Client: The target is myoferlin, with this sequence: GSSGSSGMLRVIVESASNIPKTKFGKPDPIVSVIFKDEKKKTKKVDNELNPVWNEILEFDLRGIPLDFSSSLGIIVKDFETIGQNKLIGTATVALKDLTGDQSRSLPYKLISLLNEKGQDTGATIDLVIGYDPPSGPSSG

The starting design is a helical minibinder of 85 residues: NKVRRELRELKRNFAEEVRRARKIIRARPSRAAERALRKLIREVFREFRRFENSGKKDERRMDDLQYRVRQRIKEFRRELERALQ

This is the structural model for those sequences.
């Protein structure tokens, strides 16, 4: 074993389902995952209503464990090479079930994506979220 | 007639895109931007005619038309951005 680690939050962005068509057909979905002040993105998947990314996004916890209020922001957009990516939907995922002193990984399936008005778009996203708590003699 | 409705909507949406582009070009005139817009219109109308002249008009062919139009619009937006720098 190693002495001390800063902790890790690992987000596998698996897939989404039932994304609505845009004005010009199927979108090019891209996912941003936000933890605290840090934002990480998948690559886009071209022309798809049921995209599969299977991408791992990792967040260094910098020695701060998850608590009951910890959450993950999810933003799904239609990728644009110029200008702003167009919003498809958002979700907030509570991380309280991952809290504790043991590493664990949990599936978060069929998470509803909401539009700008907070309404269900009909689309969902599947994630797997792993948590490696901070550890070692200096944790405190 | 779902496919026929989708084609009308696609044509309407494209006409809106052209109107927005003309407004931008009118505000910041550029020969390159005007050429890009003419090319976009020509190529997309060619795609519309190809679809309308085909023997079968099903959802697969509509999806392909939508994809092709979308790709031309993306290329046009890149050309327009370059022209307006």
């Amino acid at each position: 074993g190693s002495s001390g680690s800063s902790g890790m939050l690992r987000v596998i962005v698996e897939s989404a389902s039932n994304i609505p068509k845009t004005k010009f057909g199927k979108p090019d979905p891209i996912v941003s995952v936000i933890f605290k002040d840090e934002k990480k993105k998948t690559k886009k998947v071209d022309n798809e209503l049921n995209p599969v990314w299977n991408e791992i996004l990792e967040f260094d916890l910098r020695g701060i464990p998850l608590d009951f209020s910890s959450s993950l922001g999810i933003i799904v957009k239609d990728f644009e090479t110029i200008g702003q990516n167009k919003l498809i939907g958002t979700a907030t995922v509570a991380l309280k079930d991952l809290t504790g002193d043991q590493s664990r990984s949990l599936p978060y399936k069929l998470i509803s994506l909401l539009n700008e008005k907070g309404q269900d778009t009909g689309a969902t996203i599947d994630l797997v979220i792993g948590y490696d708590p901070p550890s070692g003699p200096s944790s405190g | 007639n779902k496919v026929r409705r989708e084609l009308r909507e696609l044509k309407r949406n494209f006409a809106e895109e052209v109107r927005r582009a003309r407004k931008i070009i009118r505000a910041r005139p550029s020969r390159a931007a005007e050429r890009a817009l003419r090319k976009l219109i020509r190529e997309v109308f060619r795609e519309f005619r190809r679809f309308e002249n085909s023997g079968k008009k099903d959802e697969r062919r509509m999806d392909d038309l939508q994809y092709r139009v979308r790709q031309r619009i993306k290329e046009f937006r890149r050309e327009l951005e370059r022209a307006l720098q």

Where does it sit?

Consultant: On target loops, where F24 and I82 offer hydrophobic surface amid the positive K21, K23 and K26 and the negative D28 and E80. The binder meets them with helices 1 and 3. The structures and binding effects here are plausible, but they are computed, not measured.

Client: What do L10V and R70W do? Binder L10 packs on target F24. R70 touches target F24 and P27, hydrogen-bonds to the K26 backbone and forms salt bridges with D28 and D78.

Consultant: The pair is predicted to be strongly deleterious, with no reliable pose. Tryptophan cannot replace those salt bridges, and valine may fall short of F24.

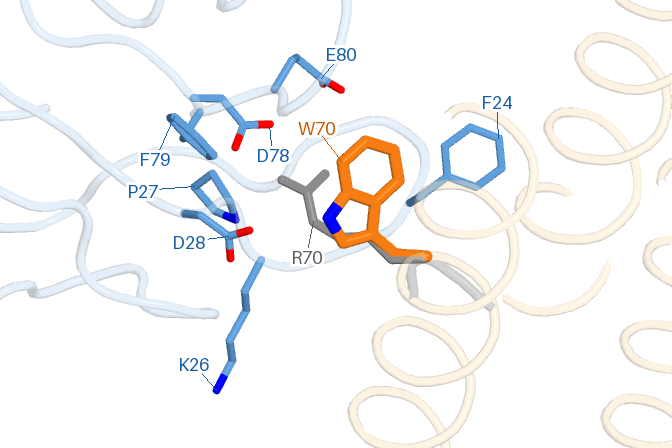
R70W overlaid on the earlier pose near target F24, K26, D28 and D78, with the old side chain gray, the new one orange and target residues blue. Dashes in these pictures mark polar contacts in a single prediction; the text counts only contacts that most of the models share.

Client: What about R70K at that same position, with E81H, where the glutamate rests on target I82?

Consultant: This variant is predicted to be strongly beneficial and becomes the running best. K70 keeps the target's K26 backbone and D28, gives up F24, P27 and D78, and gains a hydrogen bond to N47. H81 still touches I82. Lysine's smaller charged tip may fit better, though either substitution could be responsible.

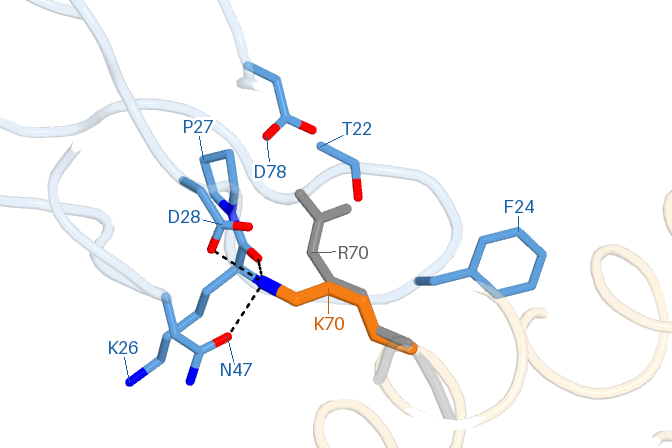
R70K with target F24, K26, D28 and N47.

Client: Building on that, N13E and R78L? N13 hydrogen-bonds to the target's K23 backbone and touches K23 and F24; R78 lies against target I82.

Consultant: Together they are predicted to be highly deleterious, leaving the pose uncertain. Glutamate lacks asparagine's hydrogen-bond donor, which may matter here.

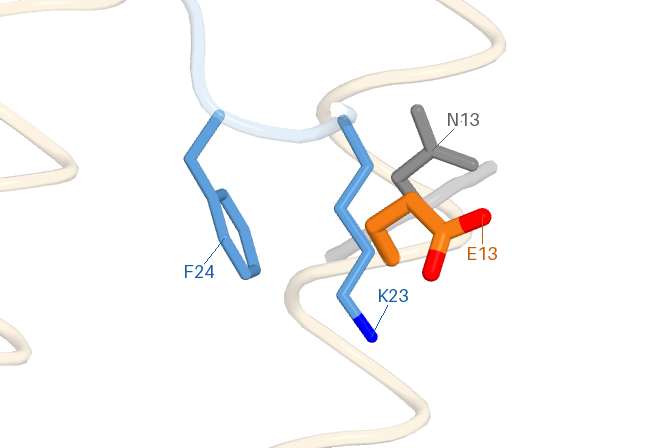
N13E beside target K23 and F24.

Client: Binder E6 pairs with target K21, and Y67 packs on target N47. How do E6W and Y67R fare?

Consultant: They are predicted to be very deleterious, and no dependable complex emerges. Removing an acid and adding a base probably suits these lysine-rich loops poorly.

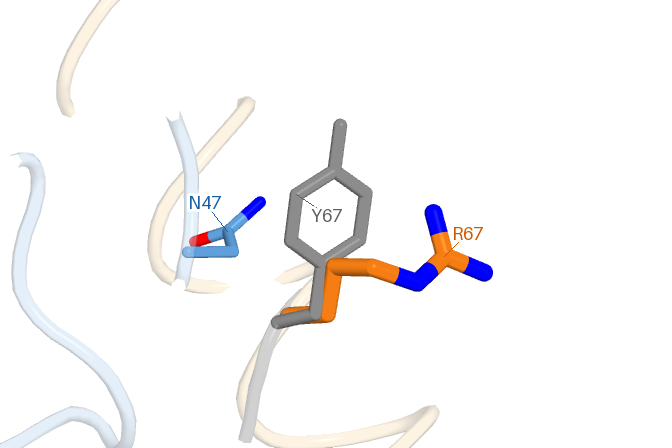
Y67R beside target N47.

Client: And Y67N at that N47 contact, with F14I, where the phenylalanine only grazes target F24?

Consultant: That variant is predicted to be strongly deleterious. The new residues keep those contacts, but binder R77 loses its salt bridge to target E80. Smaller side chains may support the interface less well.

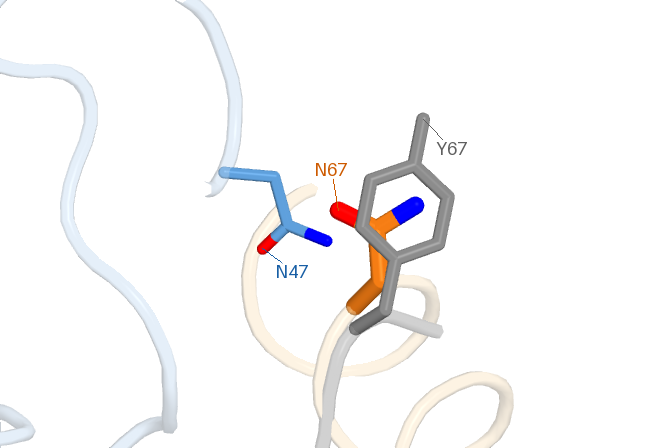
Y67N with target N47.

Client: What of L10I and E17A? L10 rests on target F24, which E17 just brushes.

Consultant: The combination is predicted to be deleterious. Both contacts persist, and binder V69 now meets F24 too, so the contacts don't explain the loss.

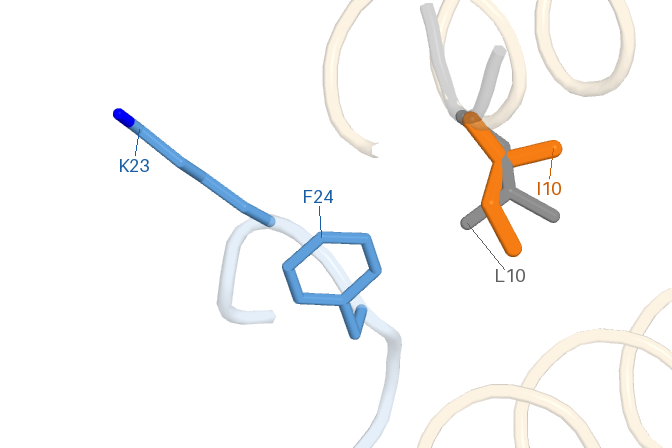
L10I near target K23 and F24.

Client: Suppose we combine N13D, E16A and Q66N. N13 holds the target's K23 backbone, E16 pairs with K23's charge, and Q66 hydrogen-bonds to target K21 and touches G25.

Consultant: The effect is predicted to be severely deleterious, with no trustworthy pose. Losing a donor, a salt bridge and some reach could each contribute.

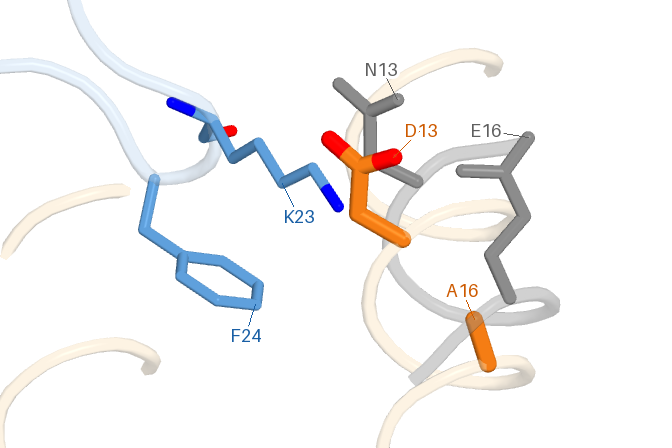
N13D and E16A near target K23 and F24.

Client: How about L10D and Y67T, replacing the residues on target F24 and N47?

Consultant: These are predicted to be strongly deleterious, and the binder has no clear placement. A charged aspartate is probably a poor neighbor for the F24 ring.

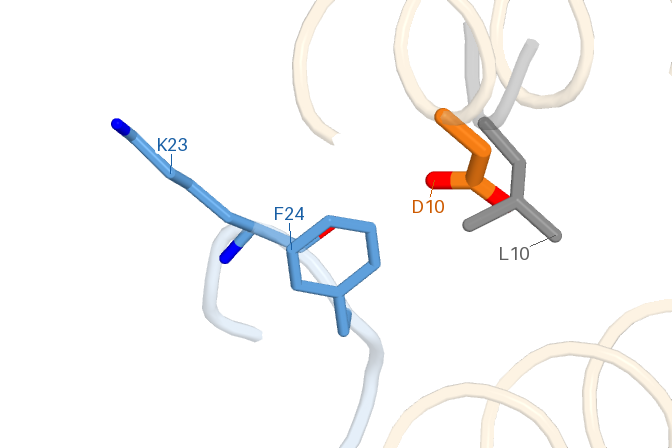
L10D beside target K23 and F24.

Client: Take E6L and F14L. E6 has the salt bridge to target K21, and F14 skims target F24.

Consultant: This pair is predicted to be highly deleterious. L14 still skims F24, but L6 has no lasting contact. The missing charge pair is a likely cause, though F14 may also brace the binder's fold.

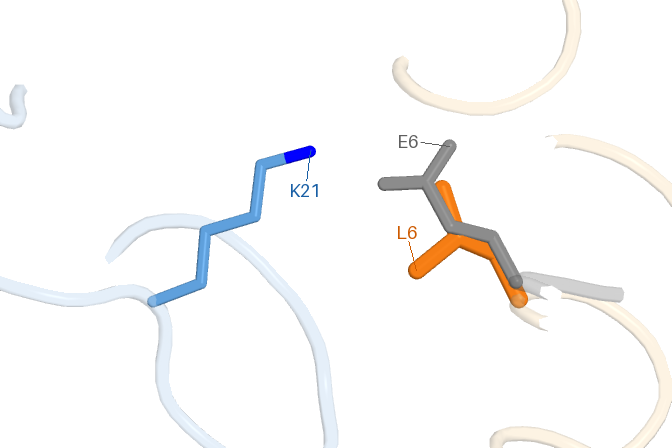
E6L with target K21.

Client: What happens with N13Y, at the target's K23 backbone, and R78N, at target I82?

Consultant: They are predicted to be very deleterious, with the docking unresolved. Like glutamate and aspartate, tyrosine may be unable to reproduce asparagine's close backbone hydrogen bond.

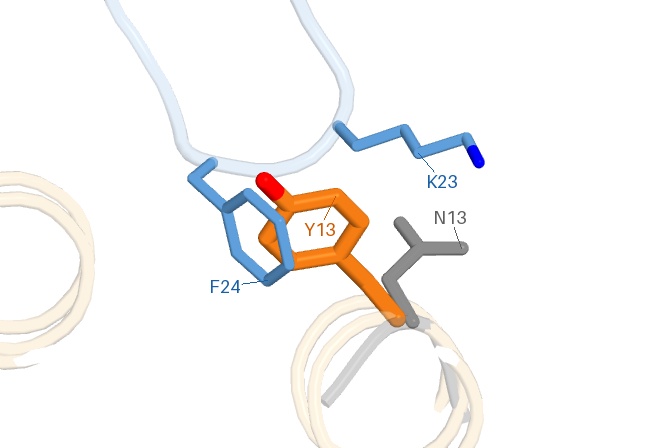
N13Y overlaid on the earlier pose near target K23 and F24.

Client: And D64R with K70R? D64 has no steady partner, while K70 engages target K26, D28 and N47.

Consultant: The variant is predicted to be strongly deleterious. R70 keeps K26 and D28 and touches F24, but loses N47. That fits a preference for lysine, although R64, itself without a stable contact, could repel the target's lysines.

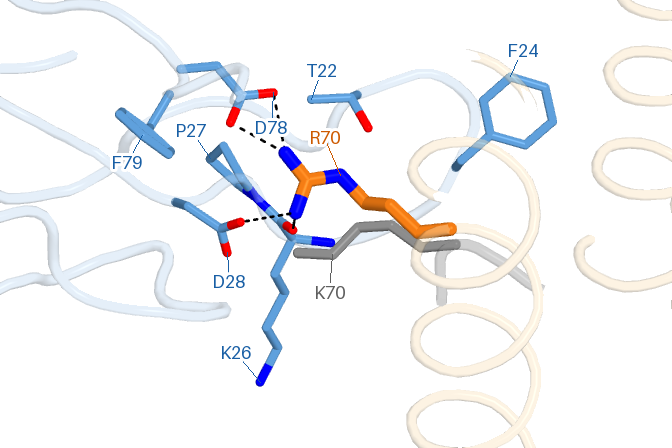
K70R among target F24, K26 and D28.

Client: L10 packs on target F24, and F14 and E17 lie at its edge. What about L10E, F14E and E17H?

Consultant: This set is predicted to be severely deleterious, yielding no credible pose. Acids in place of hydrophobic residues probably spoil the surface that receives F24.

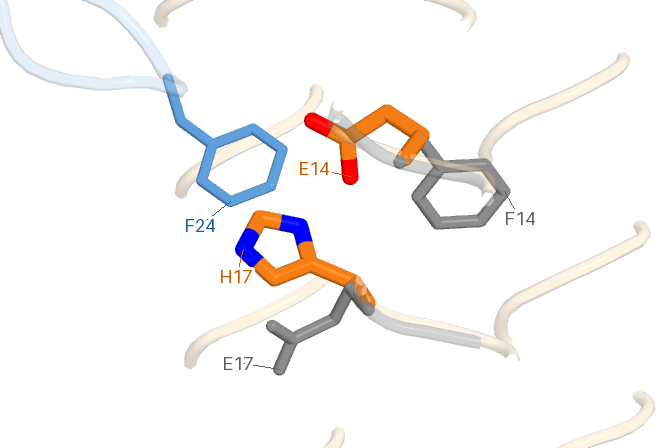
E17H and F14E overlaid on the earlier pose near target F24.

Client: How do R77Y and H81M compare? R77 pairs with target E80, and H81 touches target I82.

Consultant: They are predicted to be neutral and are not kept. Y77 loses the salt bridge and only grazes I82, M81 stays on I82, and binder E17 and K70 gain packing on target F24. The salt bridge may be dispensable, or the extra packing may offset it.

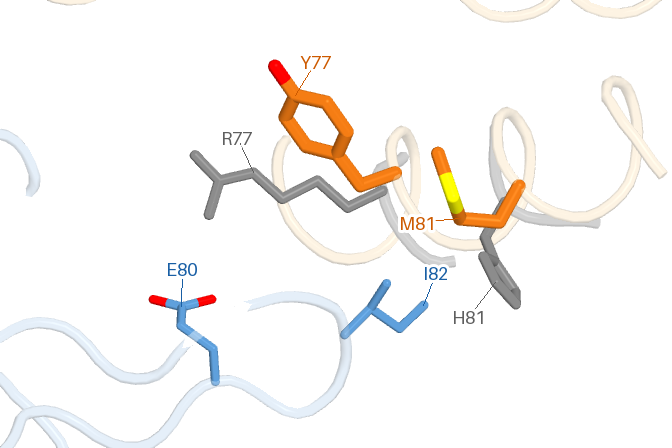
R77Y and H81M with target E80 and I82.

Client: Consider Q71M and R78I. Q71 has no steady contact, and R78 rests on target I82.

Consultant: The pair is predicted to be beneficial, giving a new running best. M71 stays off the target, but I78 packs on both T81 and I82, and binder K74 gains a hydrogen bond to the target's F79 backbone. A branched hydrophobic side chain plausibly fits this patch better than arginine.

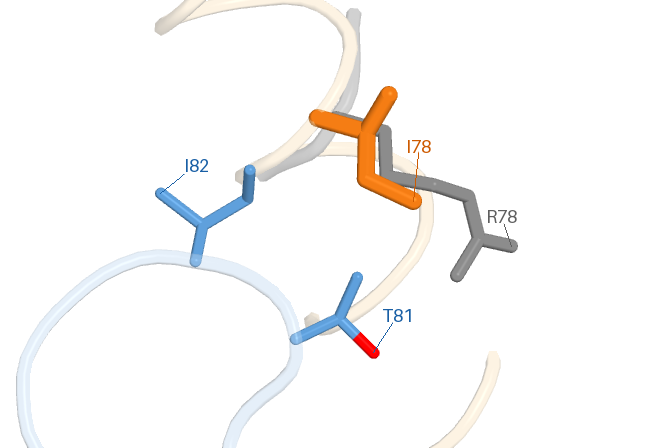
R78I with target T81 and I82.

Client: From there, R4M, R20S and I73V? Neither arginine holds the target steadily, and I73 packs on target F24.

Consultant: These are predicted to be beneficial, and all join the running best. V73 still meets F24, while M4 and S20 have no stable partner. Valine may leave the ring more room, or reduced positive charge may help near the target's lysines.

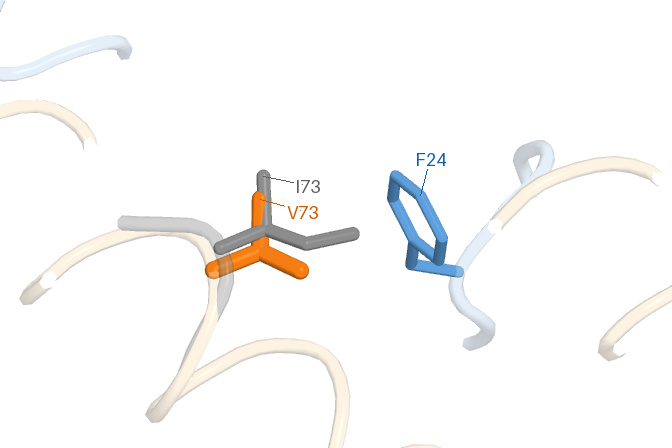
I73V beside target F24.

Client: What about D63I and V69I? D63 forms salt bridges with target K21 and K26, and V69 touches target F24.

Consultant: That is predicted to be deleterious. I69 stays on F24, but I63 hardly reaches K26. Binder Q66 also loses target K21, and K70 slips off F24. The acid likely helps hold this loop in place.

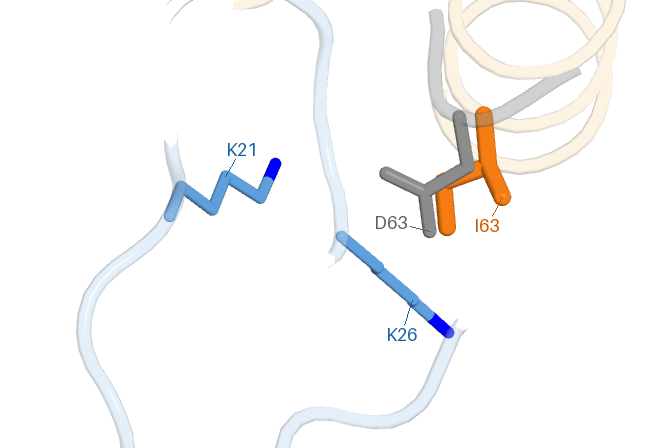
D63I with target K21 and K26.

Client: And D63I with L10I and Y67L, changing the residues at the target's lysines, F24 and N47?

Consultant: This is predicted to be strongly deleterious, with no convincing pose. Disturbing several parts of the interface together may leave too little to orient the binder.

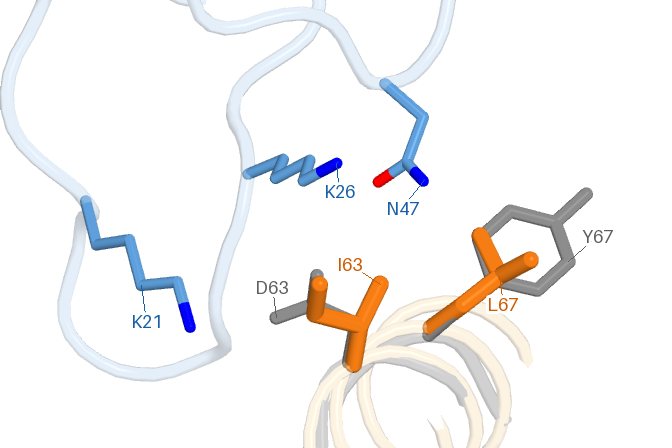
D63I and Y67L overlaid on the earlier pose near target K21, K26 and N47.

Client: What if V73I and I78R restore the original residues? V73 sits on target F24, and I78 on target T81 and I82.

Consultant: The reversal is predicted to be deleterious. I73 keeps F24, but R78 only brushes I82. Binder V69 and K70 lose F24, and Q66 loses its packing on target K21. This suggests that V73, I78 or both contributed to the earlier gains.

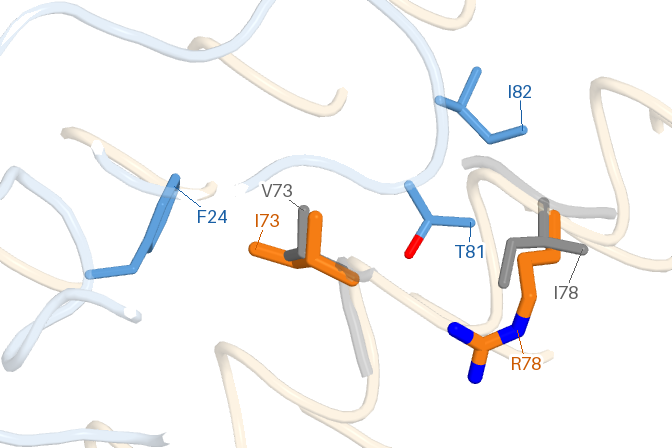
I78R and V73I with target F24, T81 and I82.

Client: How about K70Y and H81W? K70 contacts target F24, K26, D28 and N47, and H81 lies on target I82.

Consultant: They are predicted to be highly deleterious, and the pose becomes unreliable. Like tryptophan at position 70, tyrosine brings bulk but no charge for D28, which probably accounts for much of the loss.

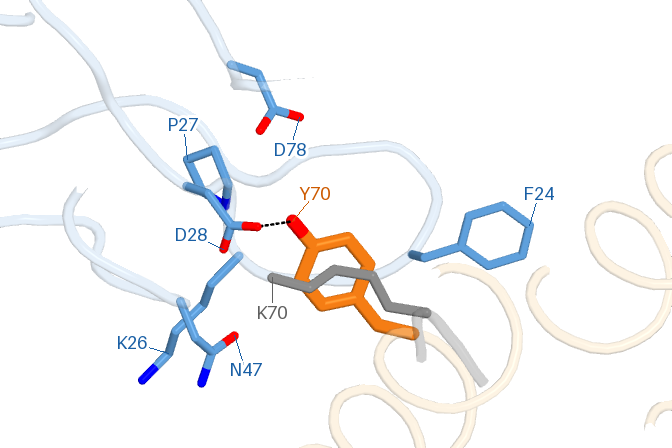
K70Y near target F24, K26, D28 and N47.

Client: Which design is best overall?

Consultant: The one carrying R4M, R20S, R70K, Q71M, I73V, R78I and E81H. It is predicted to be far better than the start, with a confidently modelled interface: NKVMRELRELKRNFAEEVRSARKIIRARPSRAAERALRKLIREVFREFRRFENSGKKDERRMDDLQYRVKMRVKEFRIELHRALQ

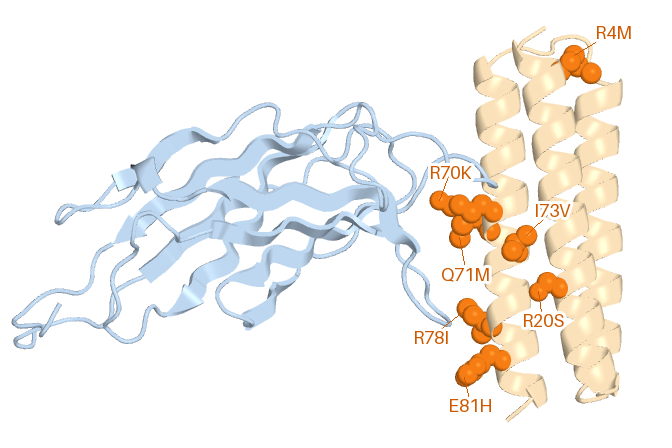
The final complex, with the target pale blue, the binder pale orange and side chains that differ from the start as orange spheres.

Client: So what does this target want from a binder?

Consultant: The predictions favor hydrophobic packing with charges matched around it. Binder L10, V69 and V73 surround target F24, and I78 covers target T81 and I82, with H81 alongside. Acids at binder 6, 59 and 63 meet target K21, and D63 also meets K26. Lysine at binder 70 joins the target's K26 backbone, D28 and N47, while K74 adds to the hold on D28. Binder N13 and Q66 supply hydrogen bonds to the target's K23 backbone and K21, and Y67 rests on target N47.

They disfavor aromatics at binder 70, acids at 10, loss of the acids at 6 and 63, and replacing N13 or Y67, whereas 77 and 81 look more tolerant. Every variant combines substitutions, so each single-position preference remains an inference.